# Mutating a minibinder against a red algal ADP-ribosylation factor

The target was an ADP-ribosylation factor from Rhodophyta, a member of a family of small GTPases involved in membrane traffic. Its site comprised an exposed β-strand edge flanked by helices and loops, against which a 65-residue minibinder laid a strand of its own. All structures and outcomes were computed, and none was measured by experiment.

Target sequence: MGGCVPSRERRASNSRVLLLLGLDGSGATTILYQMVLGRRLETIPTLGFNHEVIRYDGLEFELWDIGGLDKMRPLWRQYSREANGIIFVVDSADRSRFPKAAEELKKFFGDGGRRSFVLPDNPLLVFANKQDVNGAASVPEIEEVLDLSSLPVRSFKVVPCCGRTGASLGIGLDWMTAELQN

Starting binder: QSPLHDRVQLLFRFIHHADDDGNLLYMEVFEFNAEGEEVDYEKVDLDTAEDNKEYFEIIRRFINR

A model of the two together, with the target as the first chain:
């Protein structure tokens, strides 16, 4: 029955939109469901994307997991107009993909093409994922290879994490929440 | 130490279905109560002449209703 509708005041205050991005295999979807459900889902190939609406720490968030396959990456920018913050997920254990991750991140924030005005100066959270793997890159290494200090973002934070277990995801979401309340 | 998901209240799940070219075909909308139980479901077919603004406005109607 329709009695499960959220309160009017919460719905009228608009959700905060977070885009959850990363290359395929980065663990973005795993992180999404660890945050929302507390468990790992087996990733299956899908033709589509996932979108969870949650309440956390007094805010409503829309978490958009658009996917990192080659065909889905052009859509990242398309959905950026609604975004209040960006979460970028990196496989810290796969250095061979760092150049591609850096390239796609730079493209997302404005790669020098003739782009229409792209407005929001978003906070950027980087999950340096898969820290449970031997030899995973450190936070300073991730910051350097992604050239985060050069990006046109309001602020950024790199959080080392493990999407499989959920370790440190709360640190990242708490930081994002604080950024969005200012 | 509370798990992160115990601090999260799930309100809606949208599963967006696309074709191989990334064109959106339909969405499935799930609504949840404060106990995390699914209490509503709807399938919404989308026209192929979609606009990002129109798509987001449909989503907002569910969230804001």
């Amino acid at each position: 029955m329709g009695g499960c509708v959220p309160s009017r005041e919460r719905r009228a205050s608009n959700s905060r939109v977070l885009l959850l991005l990363g290359l395929d295999g980065s663990g973005a979807t795993t992180i999404l469901y660890q945050m929302v459900l507390g468990r790992r889902l087996e990733t299956i190939p899908t033709l589509g994307f996932n979108h969870e609406v949650i309440r956390y720490d007094g805010l409503e968030f829309e978490l958009w997991d658009i996917g990192g396959l080659d065909k889905m990456r052009p859509l990242w920018r398309q959905y950026s107009r609604e975004a209040n913050g960006i979460i970028f997920v990196v496989d810290s254990a796969d250095r061979s993909r760092f150049p591609k991750a850096a390239e796609e991140l730079k493209k997302f924030f404005g790669d020098g093409g003739r782009r229409s005005f792209v407005l929001p100066d978003n906070p950027l959270l980087v999950f340096a994922n898969k820290q449970d793997v031997n030899g995973a890159a450190s936070v300073p290494e991730i910051e350097e290879v992604l050239d985060l200090s050069s990006l046109p973002v309001r602020s950024f934070k790199v959080v080392p994490c493990c999407g499989r277990t959920g370790a440190s995801l709360g640190i990242g979401l708490d930081w994002m929440t604080a950024e969005l309340q200012n | 130490q509370s798990p992160l998901h115990d601090r999260v209240q799930l309100l809606f799940r949208f599963i967006h279905h696309a074709d191989d070219d990334g064109n959106l075909l339909y969405m499935e909308v799930f609504e949840f109560n404060a106990e995390g139980e699914e209490v509503d479901y709807e399938k919404v077919d989308l026209d192929t002449a979609e606009d990002n603004k129109e798509y987001f406005e449909i989503i907002r109607r569910f969230i804001n209703r």

Each trial mutated the working design, the best binder up to that point, and was compared with it.

Trial 1. After L4R, the binder showed a large loss in predicted affinity. Its loop residue Leu4 had nestled against the target's Met35, Tyr56, Leu169 and Gly170. Arginine left this largely nonpolar patch to hydrogen-bond with the target's Gln34, apparently a poor exchange for hydrophobic burial.

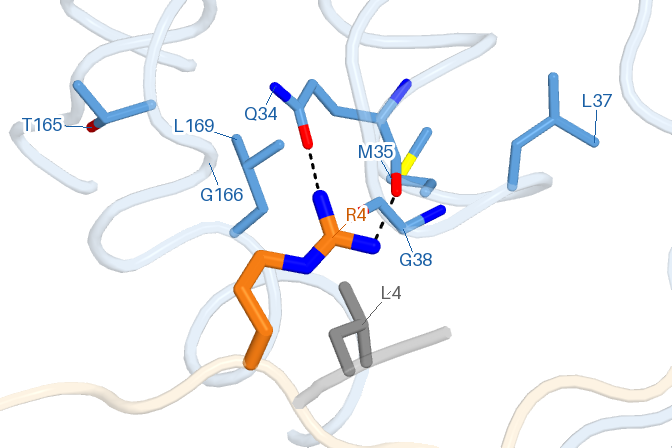
L4R near target Gln34, Met35 and Leu169, with the old side chain gray, the new one orange and target residues blue. Only one of the repeated predictions is pictured each time, with dashes for its possible hydrogen bonds; some don't hold up in repeat predictions, and the text doesn't count them.

Trial 2. F12Y was tried, and binding held about steady, per the model. Like phenylalanine, tyrosine kept the backbone pairing and side-chain contact with the target's Val53. The added hydroxyl found no target partner, and Phe12 was retained.

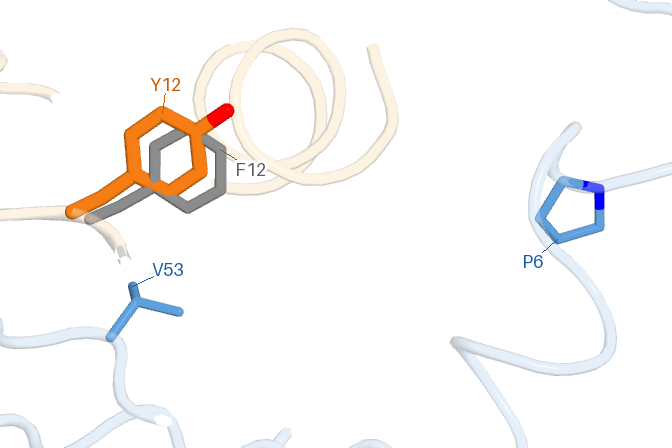
F12Y beside target Pro6 and Val53.

Trial 3. The predicted affinity class for R13F was severely compromised. The binder's Arg13 had formed a salt bridge with the target's Glu52, which a phenyl ring cannot do. The variant could not be placed reliably, suggesting that this charge pair helped locate the binder's strand.

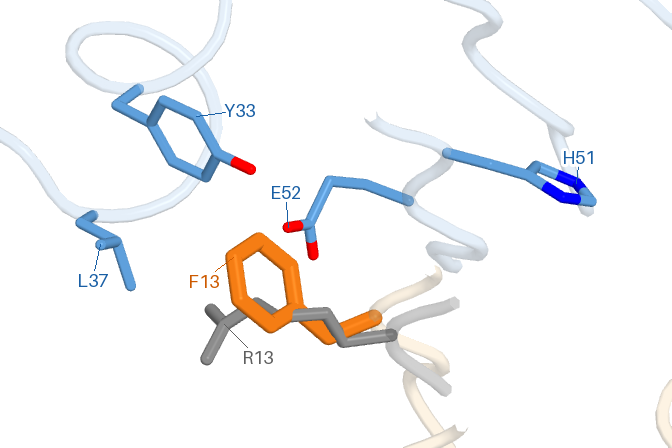
R13F, overlaid on the earlier pose, near target Tyr33, Leu37 and Glu52.

Trial 4. With R7L/Q9N/F12I, binding was judged likely to be far poorer. The binder's Arg7 had engaged the target's Tyr56 and Asp174, while its Gln9 and Phe12 had paired through the backbone with target Arg55 and Val53. No dependable complex emerged, and this trial could not separate the mutations.

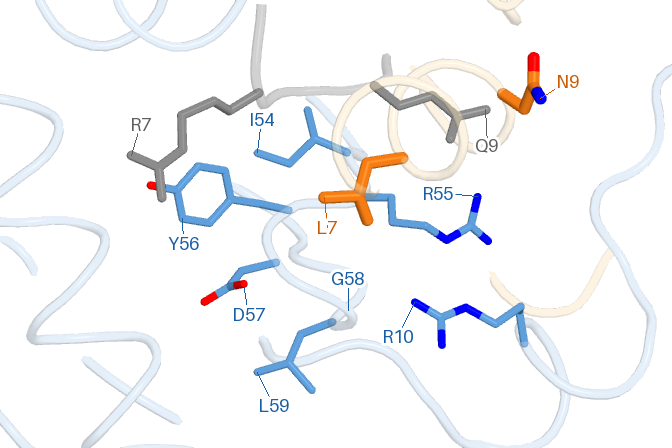
R7L and Q9N, overlaid on the earlier pose, near target Ile54, Arg55 and Tyr56.

Trial 5. After R7L alone, predicted affinity fell steeply, and the binding mode was again uncertain. Leucine could supply neither the hydrogen bond to the target's Tyr56 nor the salt bridge to its Asp174. This mutation was therefore enough to account for the preceding result.

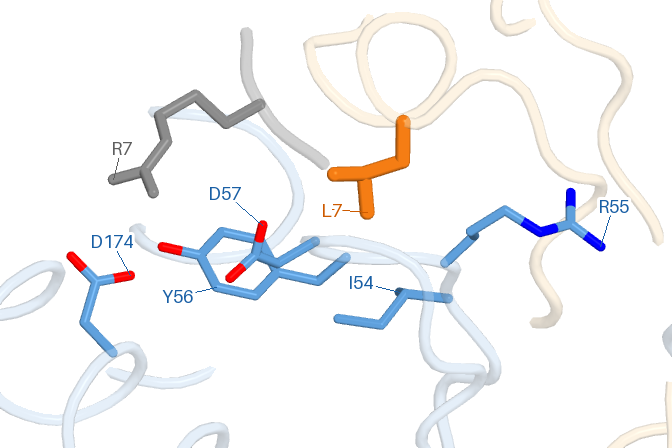
R7L, overlaid on the earlier pose, near target Tyr56 and Asp174.

Trial 6. When V8Y was tried, modelled binding dropped. The binder's Val8 had rested against the target's Ile54 and Tyr56, and tyrosine reached its Met35 and Leu173 as well. The added contacts did not explain the loss, although the larger, more polar ring may have fitted this hydrophobic recess awkwardly.

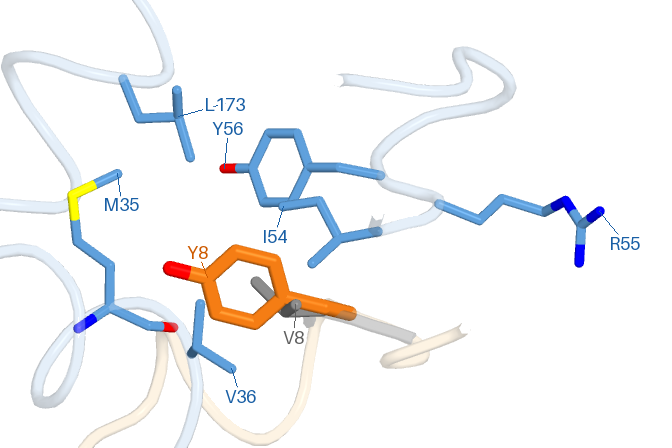
V8Y among target Met35, Ile54, Tyr56 and Leu173.

Trial 7. For L10F/R13L/R65S, computed affinity was badly compromised, and no credible placement was found. The binder's Leu10 had touched the target's Val36, whereas its Arg65 had no consistent partner. Removing the Arg13 charge opposite target Glu52 was a plausible cause, given trial 3, but was not isolated here.

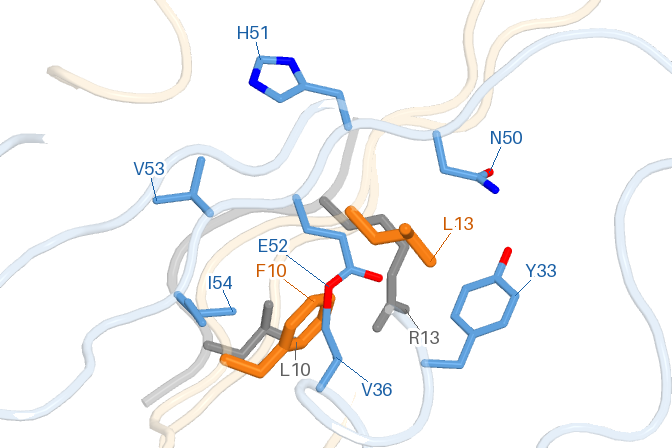
L10F and R13L near target Val36, Glu52 and Ile54.

Trial 8. With F56M, binding was predicted to be better. Methionine in the binder's helix kept the contacts phenylalanine had made with the target's Trp64, Tyr79 and Glu82, and its flexible chain may have settled more easily against the aromatic rings. Elsewhere, binder Arg13 gained target Leu41 and binder His17 gained target Pro45, while some other contacts lapsed. This variant became the working design.

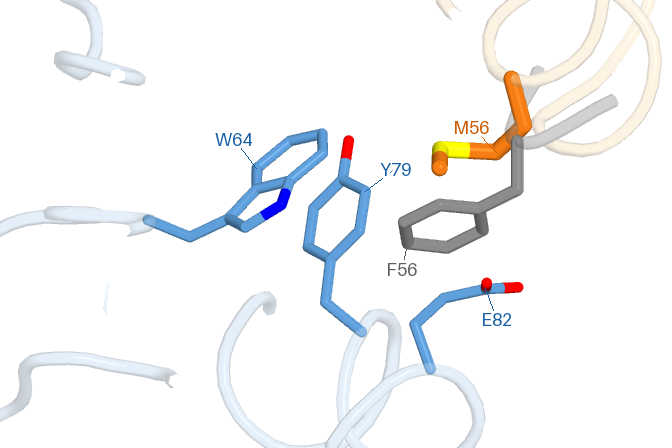
F56M against target Trp64, Tyr79 and Glu82.

Trial 9. After L4V/F14Y/I59V, the binder showed a gain in predicted affinity. Its Val4 still met the target's Met35, Tyr56 and Gly170, though no longer Leu169. Binder Tyr14 preserved the contacts with target His51 and Val53, and binder Val59 only grazed His51 and Trp64. The binder's helix also gained contacts, Asn52 with target Leu75 and Met56 with target Phe49. No single mutation could be credited, and all three were carried forward.

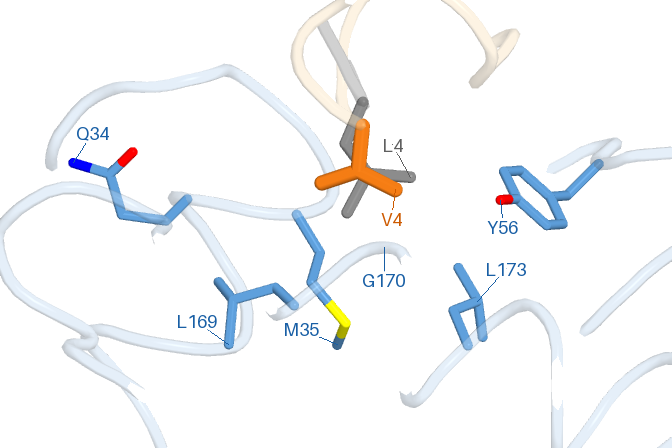
L4V near target Met35, Tyr56, Leu169 and Gly170.

Trial 10. V4A/R13M/K53R was tried, and binding dropped sharply, per the model. The binder adopted a different pose, in which its Ala4 and Met13 had no steady partners and its Arg53 met the target's Arg81. A hydrophobic contact and the salt bridge to target Glu52 had disappeared together, so either loss might have contributed.

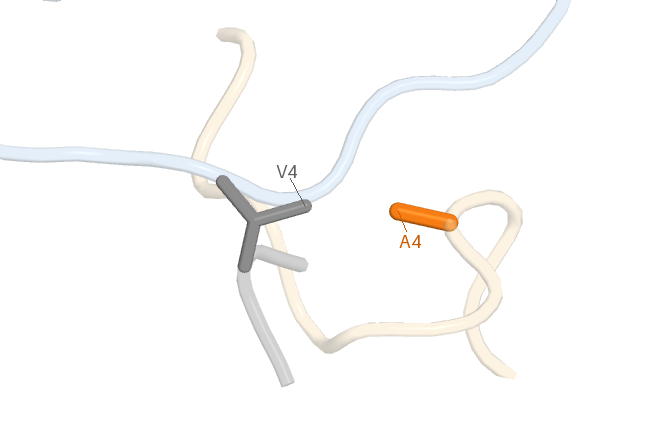
V4A, with the old binder overlaid on the new pose and no target residues drawn.

Trial 11. The predicted affinity class for I15L was heavily compromised. The binder's Ile15 had lain against the target's Pro45, but leucine made no lasting contact. Isoleucine is β-branched and favors strands, so its isomer may have supported the local backbone less well despite being equally large.

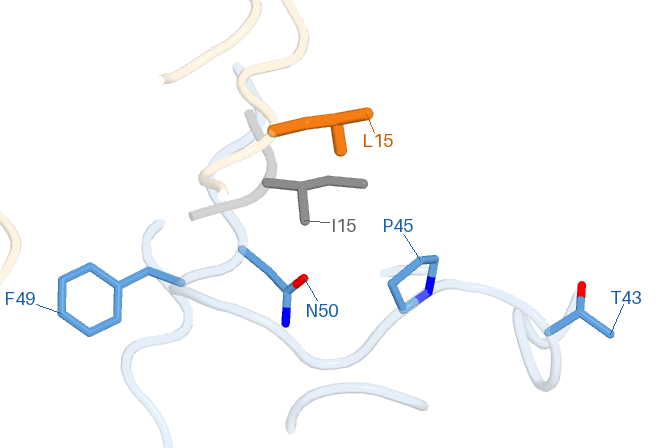
I15L near target Thr43, Pro45 and Phe49.

Trial 12. With R7S, binding was expected to be much poorer. Serine still touched the target's Tyr56 but lost the hydrogen bond to it and the salt bridge to target Asp174, and the pose shifted. Together with R7L, this suggested that the position needed arginine's reach and charge, and that polarity alone was insufficient.

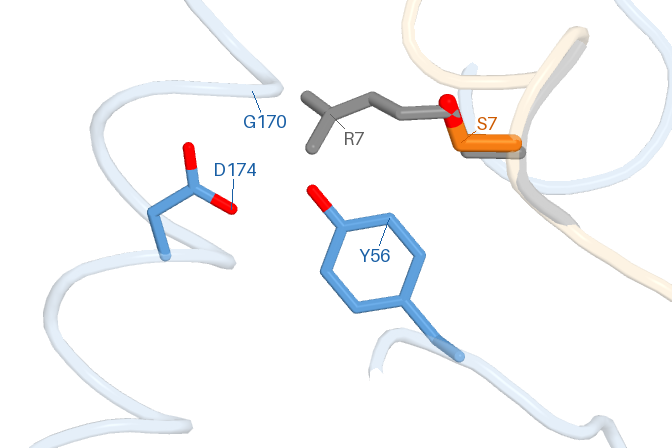
R7S near target Tyr56, Gly170 and Asp174.

Trial 13. After L24M, the binder suffered a large loss in computed affinity. Its loop residue Leu24 had leaned on the target's Phe49, whereas methionine met target Leu75 in a different overall pose. Branched leucine may have braced this end of the interface better than a flexible chain could.

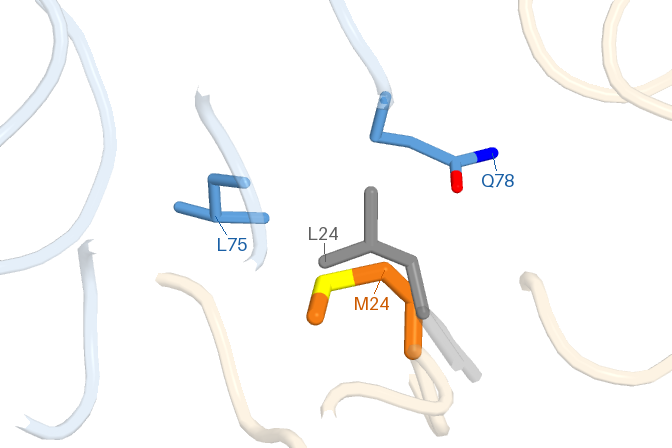
L24M, with the old binder overlaid on the new pose, near target Leu75 and Gln78.

Trial 14. When L11D/H16E/M56F was tried, modelled binding fell greatly, leaving no trustworthy complex. The binder's Leu11 had covered the target's Val53, Ile54, Arg55 and Glu60, and its His16 had touched target Phe49 and hydrogen-bonded to His51. Carboxylates probably suited these partly nonpolar surfaces badly, but their effects were confounded with the reversal of F56M.

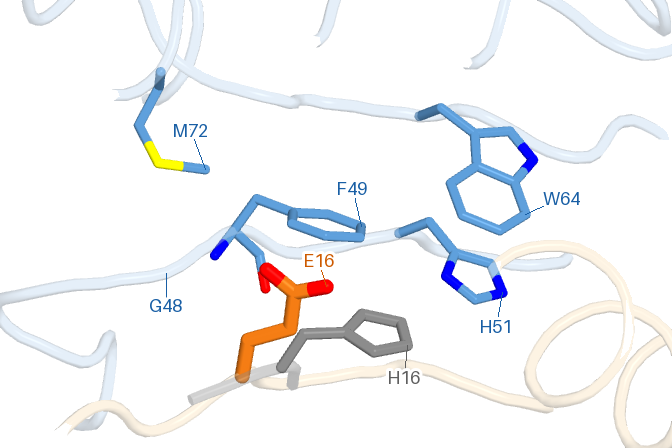
H16E, overlaid on the earlier pose, near target Phe49, His51 and Trp64.

Trial 15. For Q9E/N52S/V59F, predicted affinity was strongly compromised. The binder's Glu9 replaced a side-chain hydrogen bond to the target's Arg55 with a salt bridge, its Ser52 traded target Leu75 for a hydrogen bond to Gln78, and its Phe59 pressed against target His51 and Trp64. However, binder Met56 lost target Phe49, and binder Ile63 lost target Trp64. The bulky ring may have displaced its helix neighbors, although it was not tested alone.

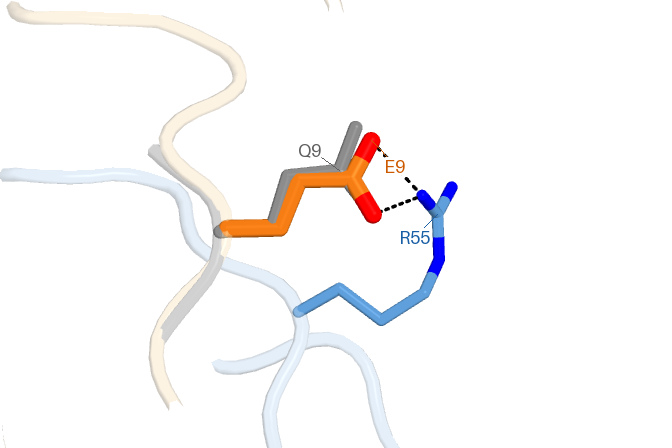
Q9E beside target Arg55.

Trial 16. With F12Y made in the current working design, binding was judged likely to be far poorer. Tyrosine kept the contacts with the target's Val53, but the pose shifted and the binder's His16 lost its backbone pairing with target Phe49. Local contacts did not explain the contrast with trial 2; tolerance apparently depended on the surrounding sequence.

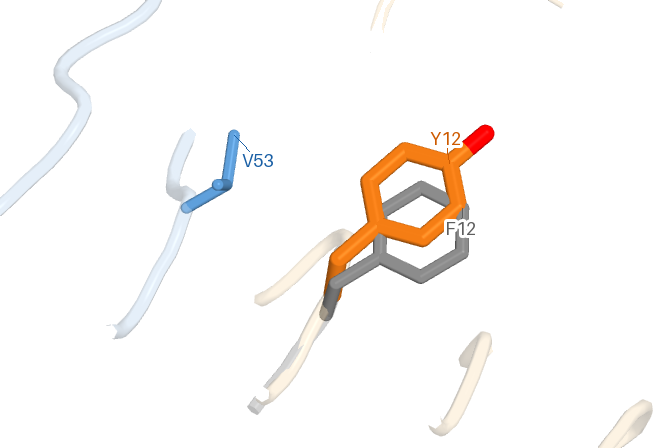
F12Y beside target Val53.

Trial 17. After V4D/H5M/V8W, predicted affinity declined steeply, and the binder's position was unresolved. Its Val4 and Val8 had flanked the target's Tyr56, with its His5 against target Leu37 and Gly38. A charge at binder position 4 and a large ring at position 8 echoed trials 1 and 6, and either could have been responsible.

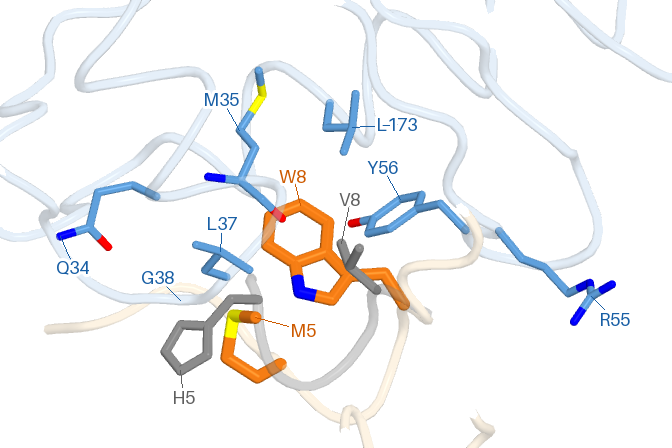
V8W and H5M near target Met35, Leu37, Gly38 and Tyr56.

Trial 18. H5D/V8P/Y14F was tried, and binding dropped substantially, per the model. The binder's Pro8 and Phe14 kept their predecessors' contacts, but its Asp5 lost the target's Leu37 and Gly38. The pose shifted and binder Val4 left its hydrophobic patch, suggesting that the new charge or the rigid proline had disturbed the N-terminal loop.

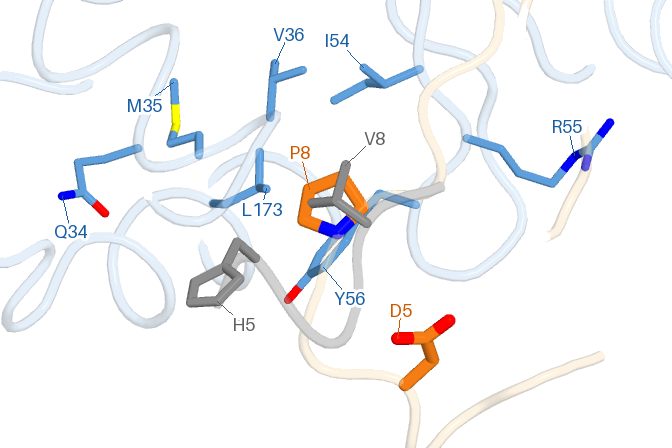
V8P and H5D near target Met35, Val36, Ile54 and Tyr56.

The best design overall was that of trial 9, carrying L4V/F14Y/F56M/I59V. It was predicted to bind better than the starting design, with a confidently modelled interface.

Final binder: QSPVHDRVQLLFRYIHHADDDGNLLYMEVFEFNAEGEEVDYEKVDLDTAEDNKEYMEIVRRFINR

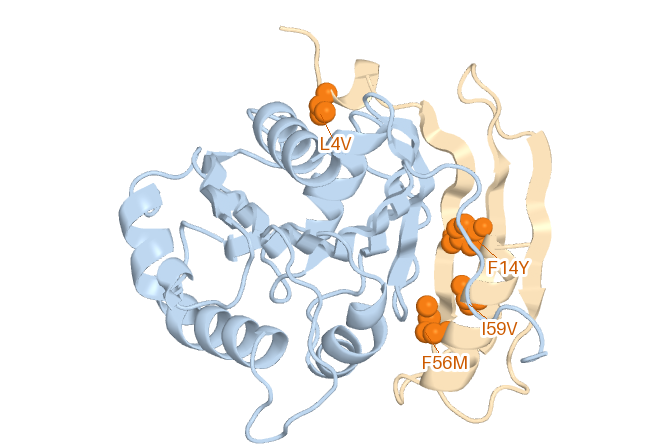
The final complex, with the target pale blue, the binder pale orange and side chains that differ from the start shown as orange spheres.

The predictions favored a binder whose strand paired along the target's edge from Leu47 to Arg55, secured by binder Arg7 at target Tyr56 and Asp174 and by binder Arg13 at target Glu52. Along that strand, Ile15 was preferred to leucine and Phe12 was safer than tyrosine; Leu11 and His16 also contributed contacts, though neither was tested alone. Near the target's Met35, Ile54 and Tyr56, the models favored modest aliphatic side chains: valine or leucine at binder position 4 and valine at position 8. The target's aromatic face of Phe49, Trp64 and Tyr79 was best served by binder Leu24 and Met56, with a compact residue at position 59 a more tentative preference.

The predictions argued against neutralizing either arginine, placing charge on the hydrophobic patches, or adding bulk at binder position 8. Extra contacts alone did not ensure better modelled binding, and even conservative mutations needed checking in each new sequence background.